Q: The target is an HTH hxlR-type domain-containing protein from Streptomycetaceae.

Target sequence: MEVISGKWKVLVLWALRDQARRFGDLRRQVPGVSEKVLIQQLRELEADGIVLRETYDEAPLRVEYSLTEDGLALELALRPLGAWGRGRLPVQASDAS

Starting minibinder: MEKKKELEELLRKLKEDEKQAKAEIRKIKKNSKNGDNDKRAIKLISILEQFIEYFEEQEREVEEELKKLQ

Backbone model:
């Protein structure tokens, strides 16, 4: 389990704090994440009971993600932590030096 | 210097994030009891530990940037 995994989960919780989102919308709210990584993170969060995945029987099929009660409790514990800075950190991962 | 002040403020916020995540872990452990809550508590603590690792890495990166400005 890598440190980068925690980054994505923090950002996902932030993105879902006040509304359910479809995958594409959620990906736009988590800049820099690949589709494959986001799918993996959402599966882990769902398995841990943090994210709820709801499927609506429509054409095309509509899938939305939201926070469970546990997920909301975790997000609230982090809210005073400046989630604005975590999603928008100006420091690029030290690749420039 | 504005960049130095911004990095110092970011470092302070990161340390607050870490402190609060650790406090949440302690709260979960204190409220945890044998039975069904132990499995839920383990999952929540594991996620909070991932958050703490992320915060600590970010703190180290910011501290290294601050050293360059000294």
């Amino acid at each position: 389990m890598e440190v980068i995994s925690g980054k994505w989960k923090v950002l996902v919780l932030w993105a879902l704090r006040d509304q359910a989102r479809r995958f594409g919308d959620l990906r736009r709210q988590v800049p820099g994440v690949s589709e494959k990584v986001l799918i993996q993170q959402l599966r882990e969060l769902e398995a841990d009971g943090i994210v709820l995945r709801e499927t609506y029987d429509e054409a095309p099929l509509r899938v939305e993600y939201s926070l469970t009660e546990d997920g909301l409790a975790l997000e609230l514990a982090l809210r005073p932590l400046g989630a604005w800075g975590r999603g928008r950190l100006p420091v690029q991962a030290s690749d420039a030096s | 210097m504005e960049k130095k002040k911004e990095l110092e403020e970011l470092l302070r916020k990161l340390k607050e994030d870490e402190k609060q995540a650790k406090a949440e872990i302690r709260k979960i452990k204190k409220n945890s009891k044998n039975g069904d809550n132990d499995k839920r508590a383990i999952k929540l603590i594991s996620i909070l530990e991932q958050f703490i690792e992320y915060f600590e890495e970010q703190e180290r990166e910011v501290e290294e940037e601050l050293k360059k400005l000294q």

Every structure and binding outcome discussed here is computed, not measured. How does the candidate Q20N/L44Q/F51G/K68I compare with the start?

A: It ranks about level, so the start remains the reference. Removing the binder's Phe51 ring gives up most of its contact with target Lys9, Val10, Leu13 and Leu78, and the binder repositions. The contacts don't explain why this costs so little.

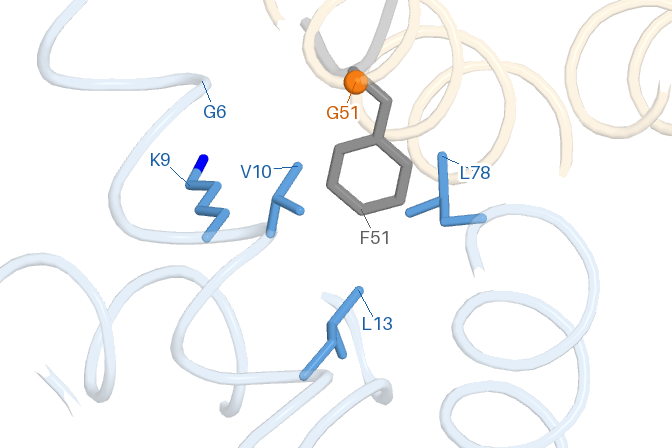
F51G near target Val10, Leu13 and Leu78, with the old side chain gray, the new orange and target residues blue. Here and below, any dashes link polar atoms that lie close in one sampled model; the text follows the consensus of the predictions, so the two can differ.

Q: What about K43N/L44I/Y54R/F55R?

A: It ranks worse, with no reliable placement on the target. The binder's Lys43 had hydrogen-bonded to the target's Ala47 backbone, and its Tyr54 lay against target Gly6 and Lys7. Trading aromatic rings for charges may hurt, but no edit is isolated.

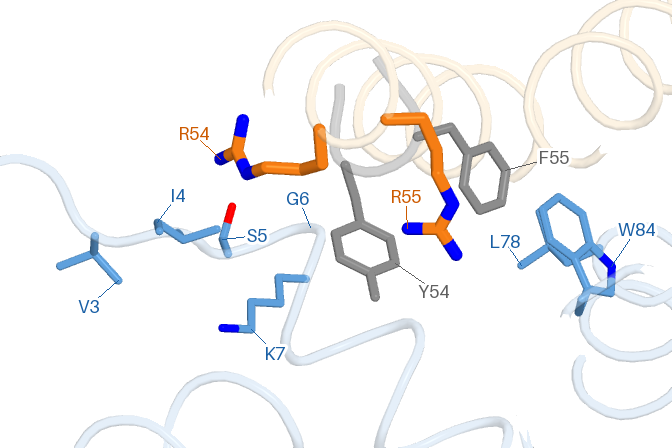
Y54R/F55R near target Gly6, Lys7 and Leu78.

Q: And L14D/D17I/Y54E?

A: This is inferior by the score, and its binding mode is uncertain. It removes the Tyr54 ring from the binder, along with Asp17, which formed a salt bridge to target Arg86.

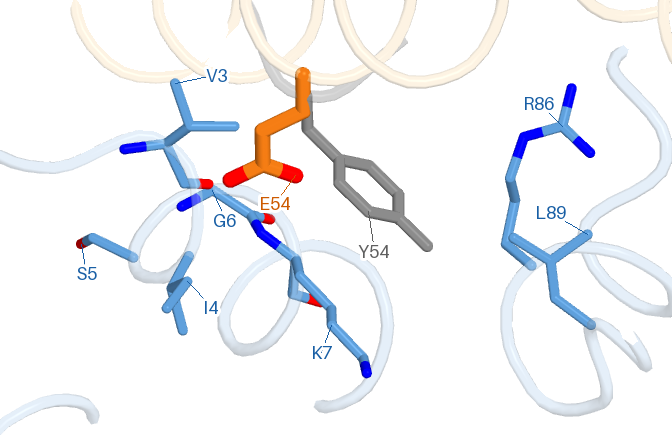
Y54E laid onto the reference pose, near target Gly6 and Lys7.

Q: How does L10I/D17E/R40K/L44V fare?

A: Worse, with no dependable pose. The edits preserve chemical character, but changed reach might disturb the binder's salt bridges from Asp17 to target Arg86 and from Arg40 to target Asp70.

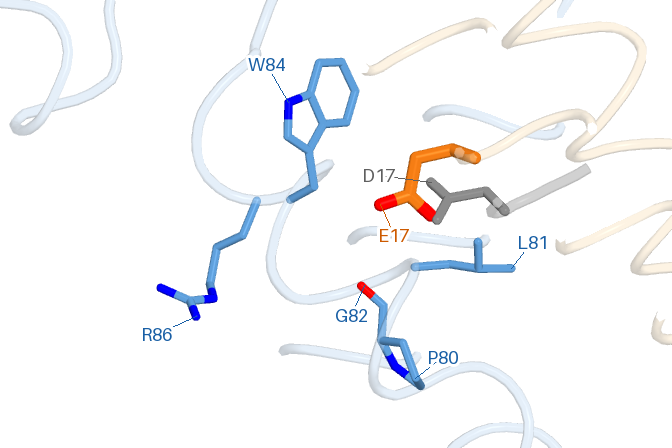
D17E near target Leu81 and Arg86.

Q: What does L7I/L10E/Y54Q/F55V do?

A: It ranks worse and cannot be placed confidently. The binder loses two rings, and a charge replaces its Leu10, which rested on target Leu89. Less hydrophobic surface is a plausible cause.

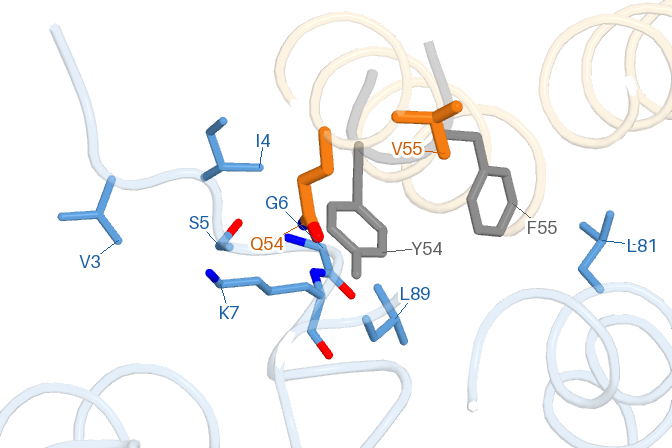
Y54Q/F55V near target Gly6, Lys7 and Leu81.

Q: And D17S?

A: It ranks far better and becomes the reference. Position 17, on the binder's first helix, gives up the salt bridge to target Arg86. The serine instead hydrogen-bonds to the target's Ala77 backbone and nestles against Pro80 and Leu81. Binder Leu14, Glu16 and Phe55 also gain contacts, suggesting that a small, uncharged hydroxyl lets the helices settle against this largely nonpolar surface.

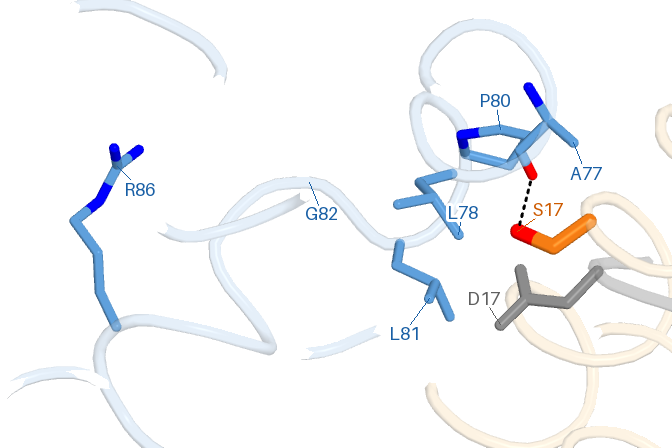
D17S among target Ala77, Pro80, Leu81 and Arg86.

Q: What comes of E6Q/I47V?

A: This is superior by the score and is carried forward. On the binder's second helix, Val47 meets target Ile50 and Leu74 just as isoleucine did. Nearby, binder Leu44 now engages target Ile50, and Lys43 recovers a backbone hydrogen bond lost with D17S. The smaller valine may allow a closer fit, though Gln6, without a steady contact, could contribute.

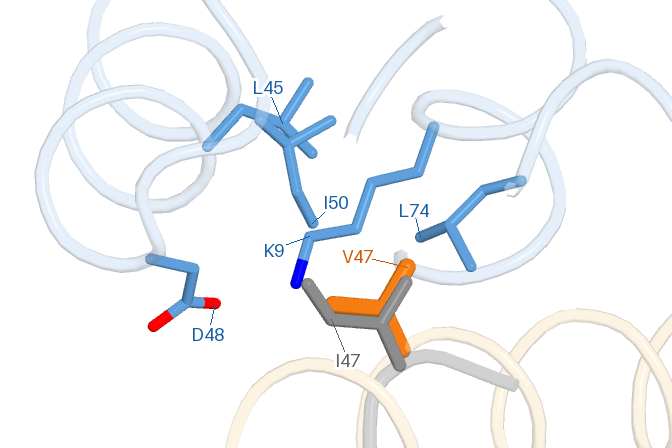
I47V beside target Ile50 and Leu74.

Q: How about L44K/L48M/F55T?

A: It ranks far worse, leaving the pose unresolved. Binder Leu44 and Leu48 both covered target Leu74, while Phe55 met target Val10, Leu78 and Leu81. Introducing charge and polarity probably suits these greasy surfaces poorly.

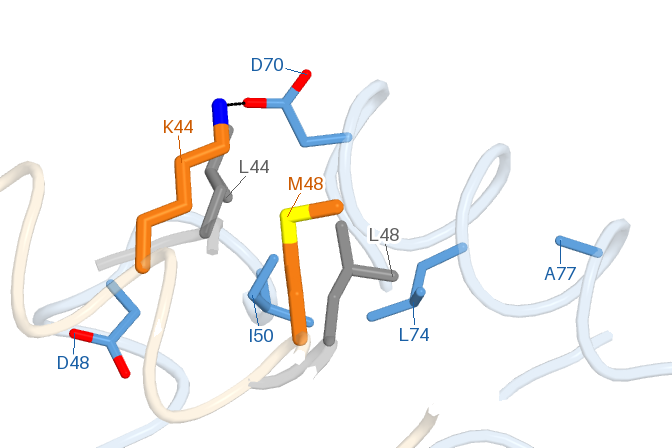
L44K/L48M near target Ile50, Asp70 and Leu74.

Q: Where does K13A/L14Y/A21S/E63R land?

A: It ranks better, making it the reference. Binder Tyr14 keeps the leucine's contact with target Leu81 and extends to Pro90, a good partner for a ring. Binder Ala13 sits against target Leu81 and Trp84, and Gln6 gains a backbone hydrogen bond with that tryptophan. The other edits make little or no contact, but credit cannot be divided.

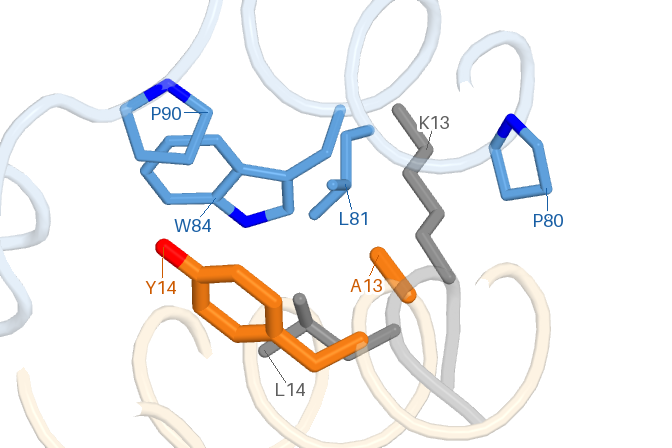
K13A/L14Y near target Leu81, Trp84 and Pro90.

Q: What happens with L10W/E53G/E65D?

A: The ranking is essentially unchanged, and the reference stays. Binder Trp10 trades target Trp84 for Arg88 and Leu89 while keeping Pro90, and Gln6 loses its hydrogen bond. Gains and losses may cancel.

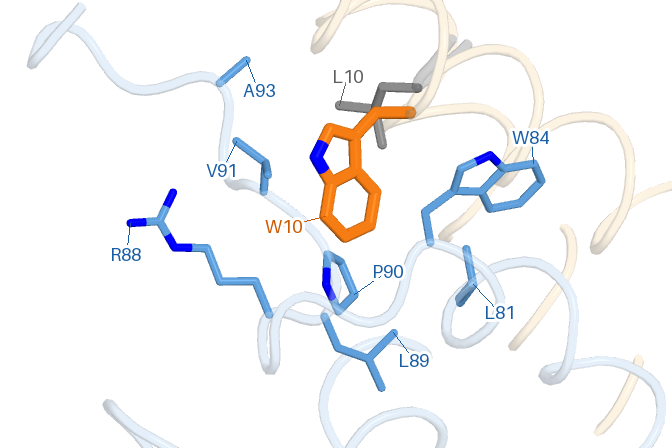
L10W near target Trp84, Arg88, Leu89 and Pro90.

Q: And R40V/V47I?

A: That ranks worse. Binder Val40 cannot form the arginine's salt bridge to target Asp70. Ile47 keeps the valine's partners, but the contacts that binder Lys43 and Leu44 gained alongside Val47 disappear. Either edit could be responsible.

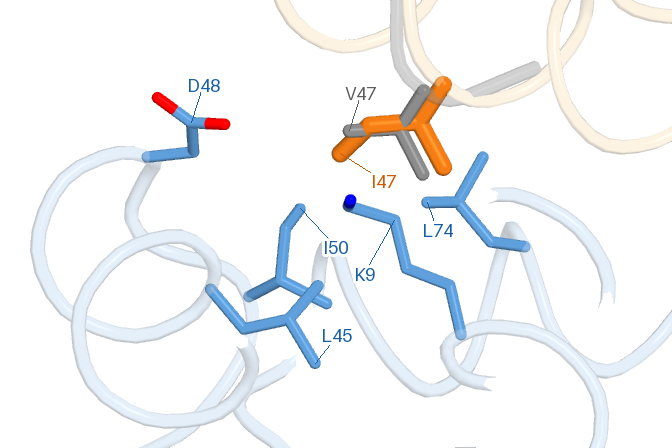
V47I beside target Asp48, Ile50 and Leu74.

Q: What of E53R/F55Q?

A: It is far inferior by the score. Binder Phe55 lay against target Val10 and Leu81, whereas glutamine only grazes Leu78 and Leu81. Binder Arg53 finds no stable partner. Losing the hydrophobic ring is the likelier cause.

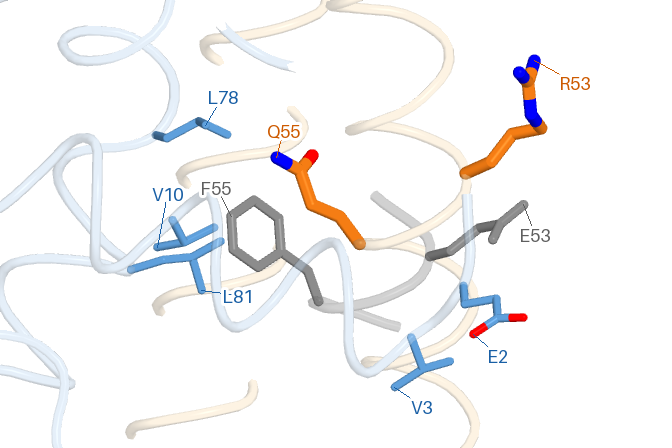
F55Q/E53R near target Glu2, Val10 and Leu81.

Q: How does L7V/A13W/S17W/L44R compare?

A: It ranks far worse, and the binder moves. Its Trp17 reaches target Pro90 but forfeits the serine's bond to Ala77, while its Arg44 keeps target Asp70 and loses Ile50 and Leu74. Tryptophans at binder positions 13 and 17 may be too bulky for the earlier fit.

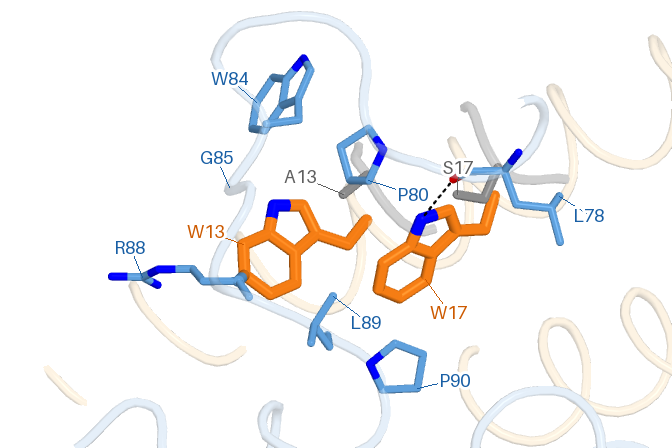
S17W/A13W near target Trp84, Arg88 and Pro90.

Q: And L10Y/E24W?

A: This ranks worse. Binder Trp24 adds contact with target Ala73 and Leu76, but Tyr10 loses target Trp84, and the Gln6 hydrogen bond goes too. Similar losses accompanied L10W without a drop, so they don't fully explain this one.

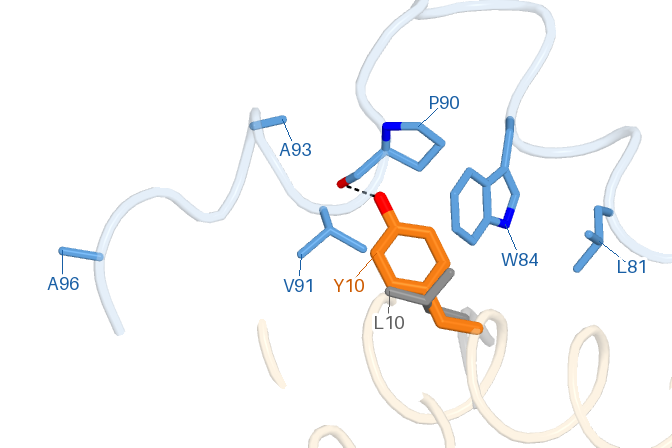
L10Y near target Trp84 and Pro90.

Q: What does Y14F/Q20M/Q50Y/V62I give?

A: A far worse ranking. Binder Tyr50 exchanges the glutamine's hydrogen bond to target Lys9 for bonds to Ser5 and the Glu2 and Gly6 backbones. Meanwhile, binder Phe14 loses target Pro90, and Ile62 loses target Ala93. The new hydrogen bonds apparently fail to compensate.

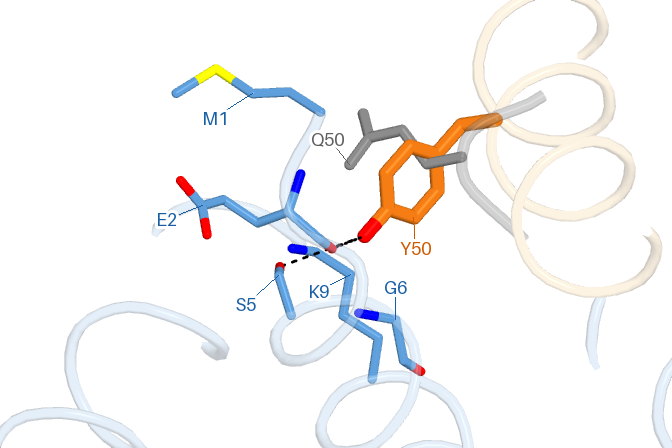
Q50Y near target Glu2, Ser5, Gly6 and Lys9.

Q: How does Q20I/E49Q/E53A do?

A: It ranks better and takes over as the reference. Binder Ile20 meets target Ala77 and Pro80, as glutamine did, but is a closer chemical match for them. Binder Ala53 now rests against target Glu2, and removing two glutamates near that acid may ease repulsion. Neither effect is tested separately.

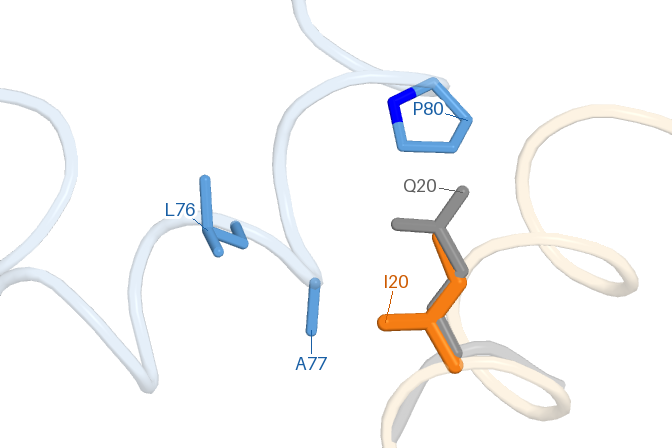
Q20I beside target Ala77 and Pro80.

Q: And S17A/L44M/Q58W?

A: It is inferior by the score. Binder Ala17 lacks the hydroxyl that bonded to target Ala77, and Met44 loses target Ile50. Binder Trp58 spreads over target Val3, Gly6, Lys7 and Val10, but the binder changes position and its first helix sheds contacts, perhaps outweighing that gain.

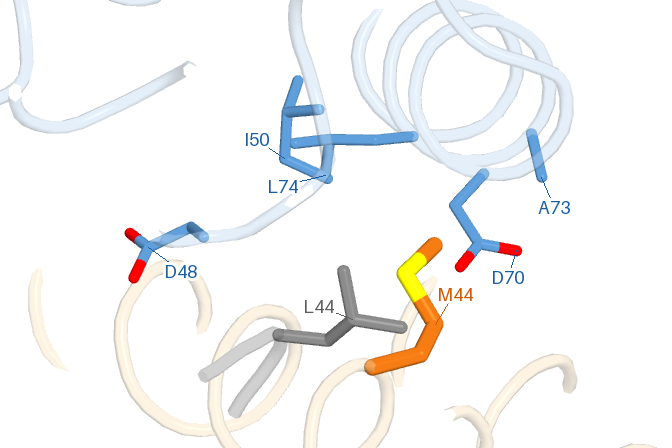
L44M near target Ile50, Ala73 and Leu74.

Q: What about Q6S/Y14L/L44I?

A: It ranks worse, so the reference holds. Binder Ser6 keeps the backbone bond to target Trp84, but Leu14 falls short of target Pro90, and both Ile44 and Val47 lose target Ile50. Even a leucine isomer may fit differently here.

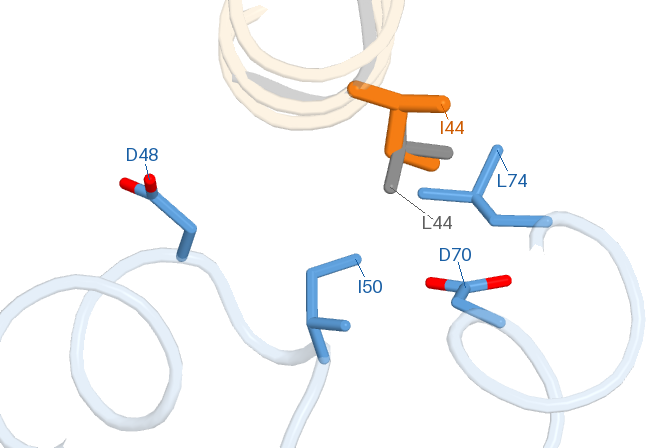
L44I near target Ile50, Asp70 and Leu74.

Q: Which design is best overall?

A: The one carrying E6Q/K13A/L14Y/D17S/Q20I/A21S/I47V/E49Q/E53A/E63R, which ranks far better than the start and has a confidently predicted interface.

Final sequence: MEKKKQLEELLRAYKESEKISKAEIRKIKKNSKNGDNDKRAIKLISVLQQFIAYFEEQEREVREELKKLQ

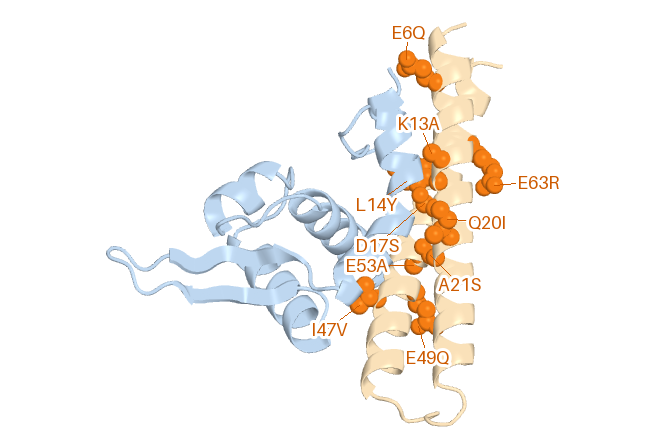
The final complex, target pale blue and binder pale orange, with side chains that differ from the start as orange spheres.

Q: What does this target want from a binder?

A: The predictions favor two helices presenting closely fitted, mostly nonpolar side chains. On the binder's first helix, Ser17 has the clearest support, being small and able to hydrogen-bond to the target's Ala77 backbone. Around it, Leu10, a small Ala13, an aromatic Tyr14 and a nonpolar Ile20 cover target Ala77, Pro80, Leu81, Trp84 and Pro90.

On the second helix, they favor aliphatic Leu44, Val47 and Leu48 over the target's Ile50 and Leu74 patch, and rings at 54 and 55 near target Gly6, Val10 and Leu81. Binder Phe51 lies alongside, though one candidate ranks level without it. At the edges, binder Arg40, Lys43 and Gln50 supply polar links to target Asp70, Ala47 and Lys9.

The predictions disfavor bulk at binder positions 13 and 17, charge at 44 and polar replacements for the rings at 54 and 55, although these warnings all come from combined edits.